# Reshaping a nanobody against a nucleotide tetraphosphatase

We begin with a nanobody of 115 residues that has no convincing modelled position on its target, the asymmetrical bis(5'-nucleosyl)-tetraphosphatase. Every structure and outcome here is computed, and none has been checked by experiment.

Here is the target: MLKEYSCGAILYTYEEGIRKYILVMEASGTYGFPKGHKEGNETDMETAIREIKEETGIDPEFIPNLKRTIRYKLINQIEKEVTFFVAKYQNQELNIMDKTILSLKKLDLQSALNILKFQELKNILIEIDYILDTKGE

And here is the starting nanobody: QVQLVESGGGLVQAGGSLRLSCAASGFTISDRFMAWYRQAPGKEREWVAAIVPDPDGKKYADSVKGRFTISRDNAKNTVYLQMNSLKPEDTAVYYCYVLLGFSYWGQGTQVTVSA

Numbering runs sequentially along each chain and follows no antibody scheme. Each step makes one or two replacements in the working design, meaning the best binder so far.

## 1. Positions 52 and 56

With V to F at position 52 and D to G at position 56, both in CDR2, the binder is predicted to bind far more tightly. It now has a defined place on the target, with F52 against the helical target residues E127 and Y130. G56 makes no lasting contact.

A phenyl ring offers a broad surface to a tyrosine and to the carbon stem of a glutamate. Glycine could also help, by freeing the loop or removing a negative charge near an acidic helix. We cannot divide the credit, and both replacements enter the working design.

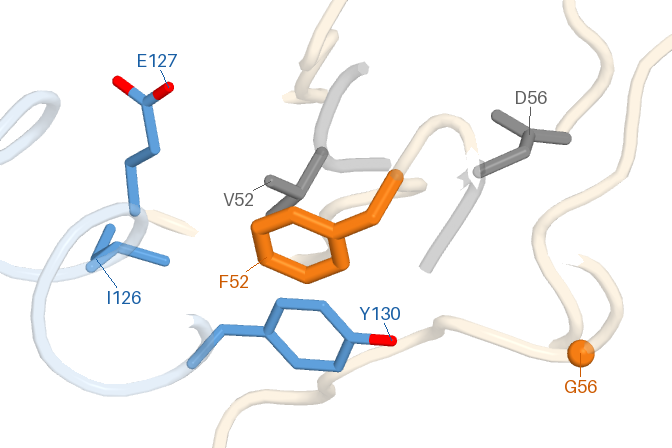
V to F at position 52 and D to G at position 56, with old side chains in gray, new ones in orange, and target residues I126, E127 and Y130 in blue. Each close-up shows one of several predicted models, with close polar atoms joined by dashes; only those that persist from model to model count as bonds in the text.

## 2. Positions 58 and 102

Once we change K to T at position 58 and F to L at position 102, the binder is expected to grip far more loosely than the working design. Beforehand, K58 in CDR2 only grazes target Y130, while F102 in CDR3 rests on target R71 and E79. Afterwards, the binder cannot be placed reliably. Either replacement could be responsible, and we keep neither.

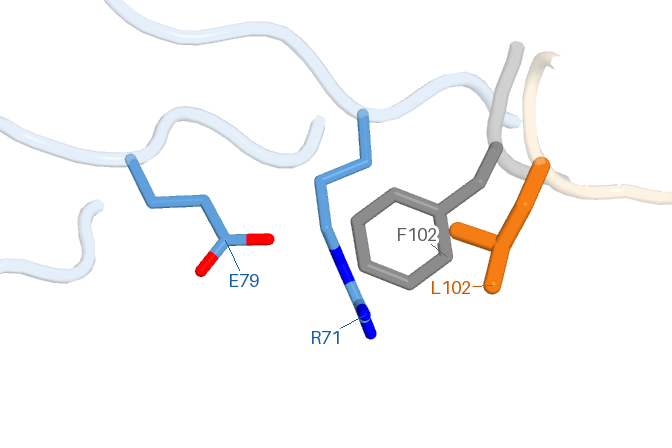
F to L at position 102, with target residues R71 and E79.

## 3. Position 57

We assess G to W at position 57, and the predicted binding falls far short of the working design's. This CDR2 glycine just brushes target Y130, and with tryptophan there is no settled complex. The large ring may not fit, or the loop may need a backbone shape that glycine adopts easily. G57 stays.

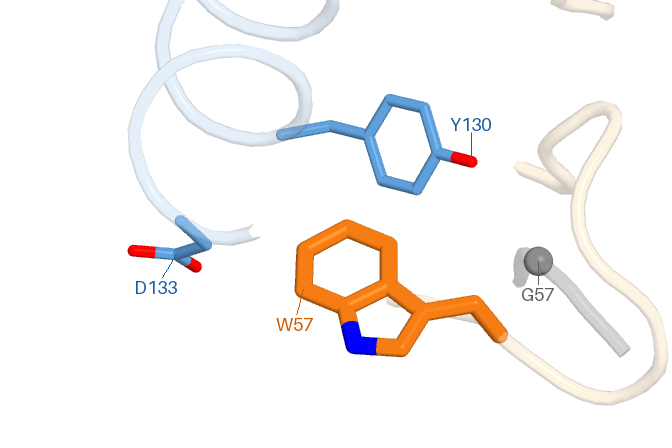
G to W at position 57, with target residues Y130 and D133.

## 4. Position 97

The next variant has Y to R at position 97, and it is predicted to be much the weaker binder. Y97, in CDR3, lies against target N123, whereas the arginine variant finds no dependable fit. A flat ring can cover an amide side chain, and a flexible, charged arginine is probably a poor substitute. We retain the tyrosine.

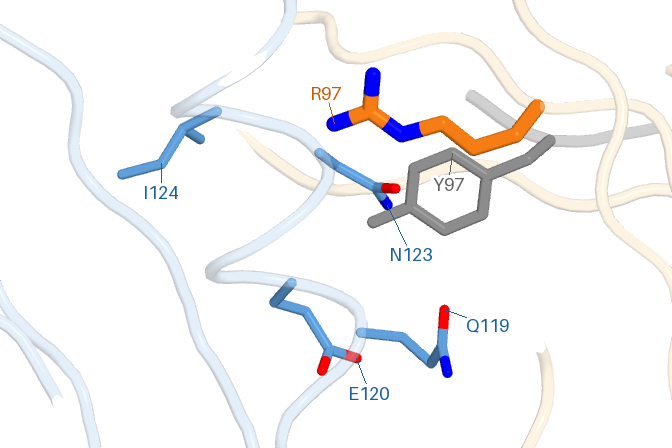
Y to R at position 97, with target residues Q119, E120, N123 and I124.

## 5. Position 57

Introduced into the working design, G to D at position 57 produces a large loss in computed binding. The light touch on target Y130 gives way to an uncertain placement of the whole binder. Aspartate might be repelled by the acidic helix, but neutral tryptophan fares badly too. A need for glycine's small size or flexibility would explain both, and we keep it.

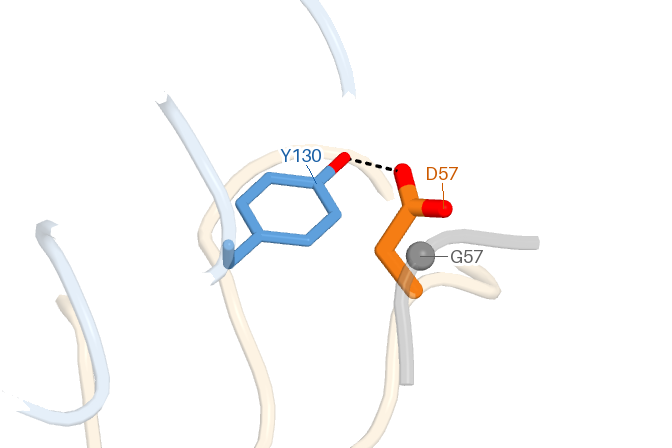
G to D at position 57, with target residue Y130.

## 6. Position 102

Introducing F to M at position 102 leaves predicted binding about where it is. The phenylalanine lies against target R71 and E79, while methionine only skims R71. That suggests the ring's contacts are dispensable, although it does not tell us whether the branched leucine of step 2 is tolerated. With no clear gain, F102 remains.

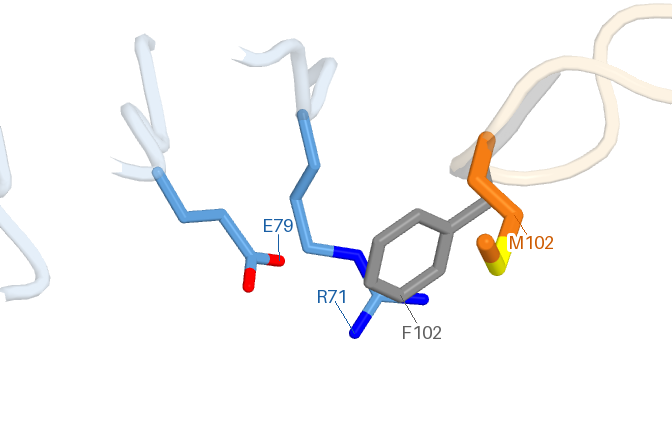
F to M at position 102, with target residues R71 and E79.

## 7. Position 33

With F to R at position 33, the modelled binder appears to bind far less tightly. F33, in CDR1, covers target N123, I126 and E127, and with arginine no clear binding arrangement emerges. You might expect arginine to pair with E127, but a nearby opposite charge does not guarantee a salt bridge. This spot seems to favor a nonpolar side chain, and we discard the replacement.

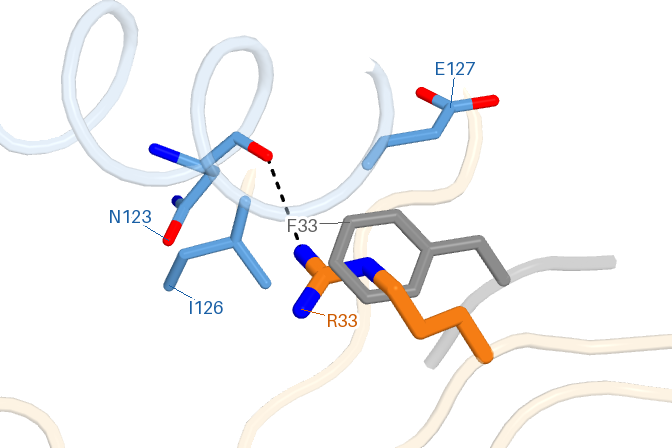
F to R at position 33, with target residues N123, I126 and E127.

## 8. Position 101

Once we change G to W at position 101, the binder is expected to grip more tightly than the working design. The CDR3 glycine forms a hydrogen bond with target R71, backbone to backbone. Tryptophan instead lies against that arginine, a pairing that often suits a broad aromatic ring.

The effects spread: binder L99 comes into contact with target N123, and framework Y37 loses its hydrogen bond to that same residue. The new packing plausibly outweighs the lost bonds, and W101 joins the working design.

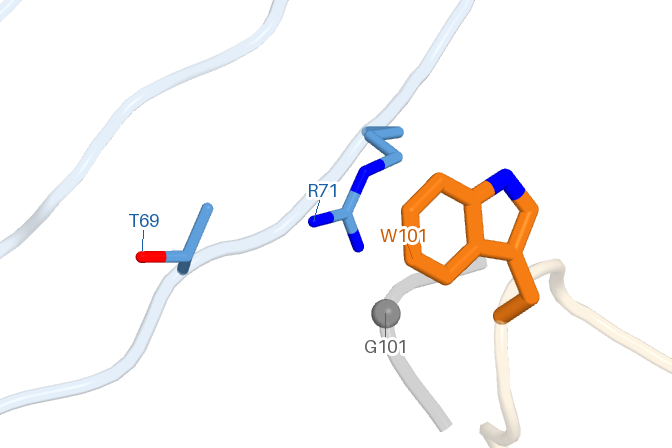
G to W at position 101, with target residues T69 and R71.

## 9. Position 99

We assess L to F at position 99, and the binder is predicted to underperform the working design by a wide margin. This CDR3 leucine sits against target N123, and with phenylalanine the complex is no longer well defined. Both side chains are hydrophobic, so the likely trouble is the size and shape of the rigid ring. L99 stays.

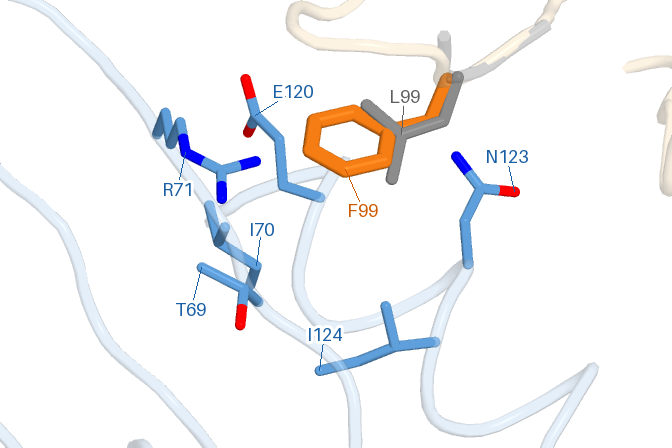
L to F at position 99, with target residues including R71, E120 and N123.

## 10. Positions 99 and 103

This variant carries L to H at position 99 and S to Y at position 103, and it is computed to be a far weaker binder. In the working design's CDR3, L99 meets target N123 and S103 hydrogen bonds to target E120. The variant has no trustworthy placement. Histidine puts a polar ring in leucine's place, and tyrosine holds its hydroxyl much farther out than serine does. Either could disturb the fit, and both are dropped.

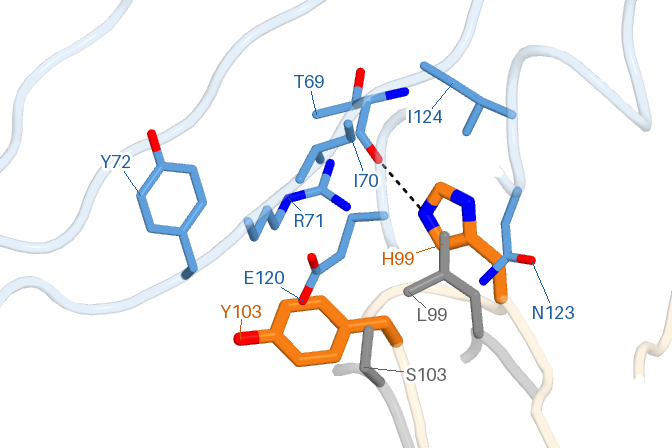
L to H at position 99 and S to Y at position 103, with target residues including R71, E120 and N123.

## 11. Positions 97 and 102

Introduced together, Y to R at position 97 and F to H at position 102 produce a large predicted loss in binding. Before the change, Y97 rests on target N123, and F102 by now only grazes target E79. After it, the binder has no reliable position. Arginine alone is damaging in step 4, so it is the likelier cause, and histidine's effect remains unknown. Neither goes forward.

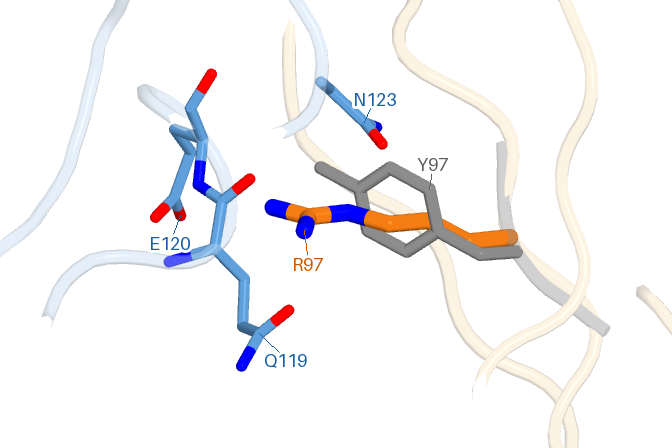
Y to R at position 97, with target residues Q119, E120 and N123.

## 12. Position 33

Introducing F to L at position 33 raises predicted binding. Where phenylalanine reaches target N123, I126 and E127, leucine keeps only E127, but binder F52 now gains contact with I126. The smaller side chain may let that ring settle against the helix while, unlike arginine, keeping the patch nonpolar. So a residue can touch less of the target and still improve the modelled interface. L33 enters the working design.

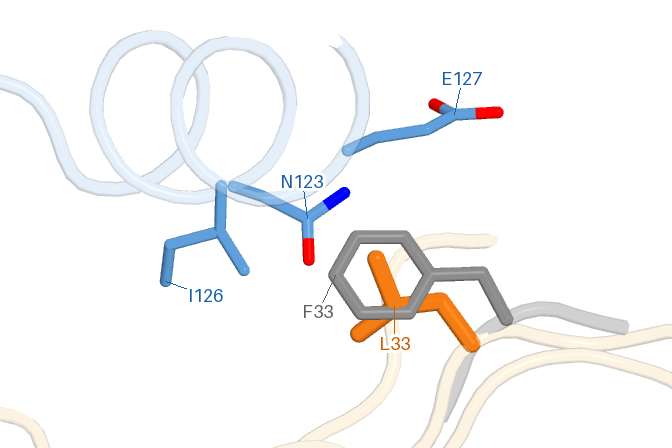
F to L at position 33, with target residues N123, I126 and E127.

## 13. Positions 52 and 57

With F to M at position 52 and G to Y at position 57, the binder is predicted to bind far less tightly. F52 spans target I126, E127 and Y130, whereas methionine holds only Y130. Y57 leans on Y130 more fully than glycine does, and binder L33 picks up I126.

Elsewhere, though, binder K59 loses its packing against target D129 and Y130, and binder Y37 loses a hydrogen bond to target Q119. The local gains may come at the price of shifting the wider interface. We cannot single out either replacement, and we keep neither.

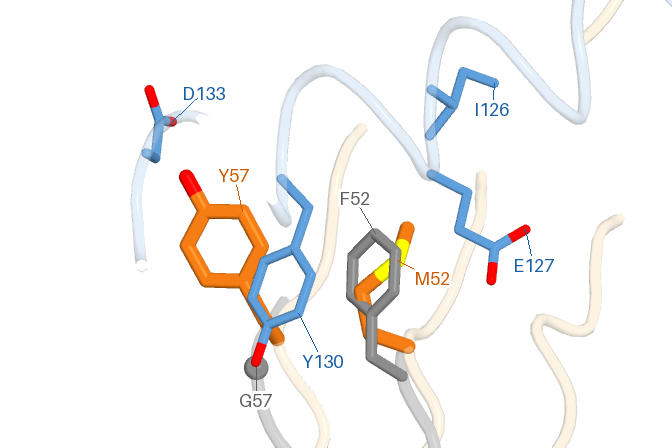
F to M at position 52 and G to Y at position 57, with target residues I126, E127, Y130 and D133.

## 14. Positions 52 and 99

Once we change F to I at position 52 and L to F at position 99, the expected grip is far looser. The working design sets F52 against target I126, E127 and Y130, and L99 against target E120 and N123. The variant cannot be positioned with confidence. Isoleucine lacks the ring's reach, but F99 is already harmful in step 9, so we learn little about I52 itself. Both are set aside.

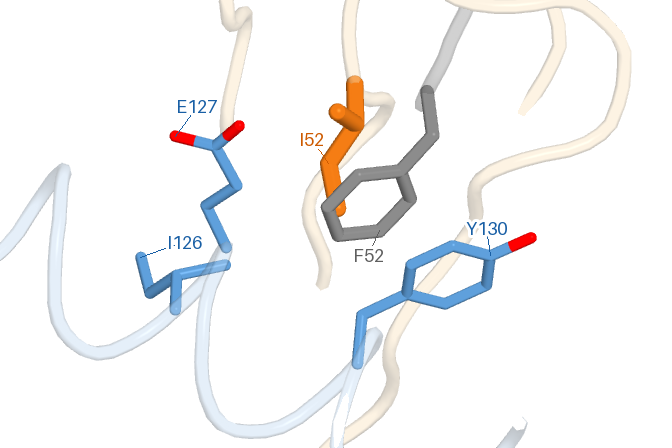
F to I at position 52, with target residues I126, E127 and Y130.

## 15. Position 99

We assess L to F at position 99 alone, now with L33 present, and predicted binding falls far below the working design's. This time we have contacts to compare: leucine meets target E120 and N123, while phenylalanine keeps only E120. That supports the inference that the ring fits this site poorly, and we retain leucine.

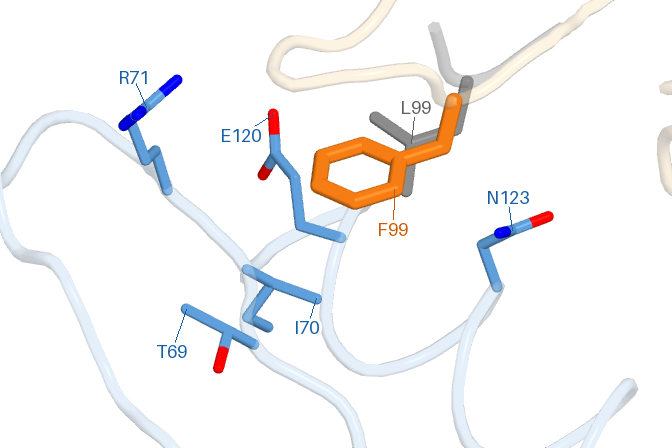
L to F at position 99, with target residues including R71, E120 and N123.

## What this target wants from a binder

The best design overall carries F to L at position 33, V to F at position 52, D to G at position 56 and G to W at position 101. It is predicted to bind far better than the start, with a confidently modelled interface.

Here is its sequence: QVQLVESGGGLVQAGGSLRLSCAASGFTISDRLMAWYRQAPGKEREWVAAIFPDPGGKKYADSVKGRFTISRDNAKNTVYLQMNSLKPEDTAVYYCYVLLWFSYWGQGTQVTVSA

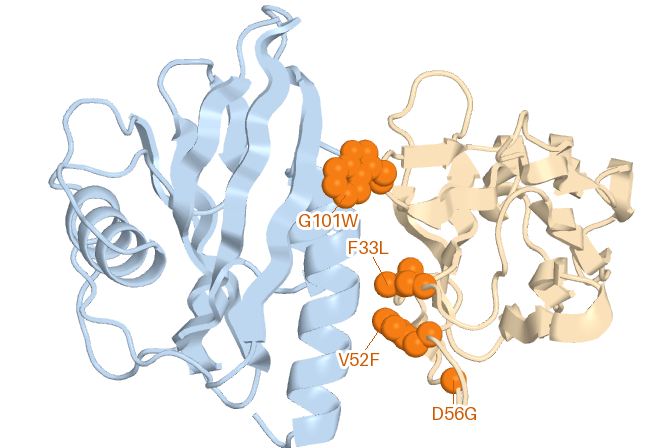
The whole final complex, with the target in pale blue, the binder in pale orange, and side chains that differ from the start as orange spheres.

The predictions favor a binder that covers the target's helical surface from Q119 to D133 with well-fitted nonpolar and aromatic side chains. Binder F52 spans I126, E127 and Y130, with the smaller L33 also on E127. Binder Y97 covers Q119 and N123, and L99 meets E120 and N123. Off the helix, W101 lies against R71 on a target strand. The framework contributes too, with W47 on target L113 and I126, and W105 on Q119.

Around that packing, the favored design has matching polar groups. Binder Y37 hydrogen bonds to target Q119, as S103 does to E120, and the positive K59 forms salt bridges with target D129 and D133.

The predictions argue against arginine at binder positions 33 and 97, phenylalanine at 99, and a bulky or acidic substitute for glycine at 57. Position 102 accepts methionine in the design where it is tried. Above all, they favor matching size to the site: a large ring at 101, but leucine over phenylalanine at 33 and 99.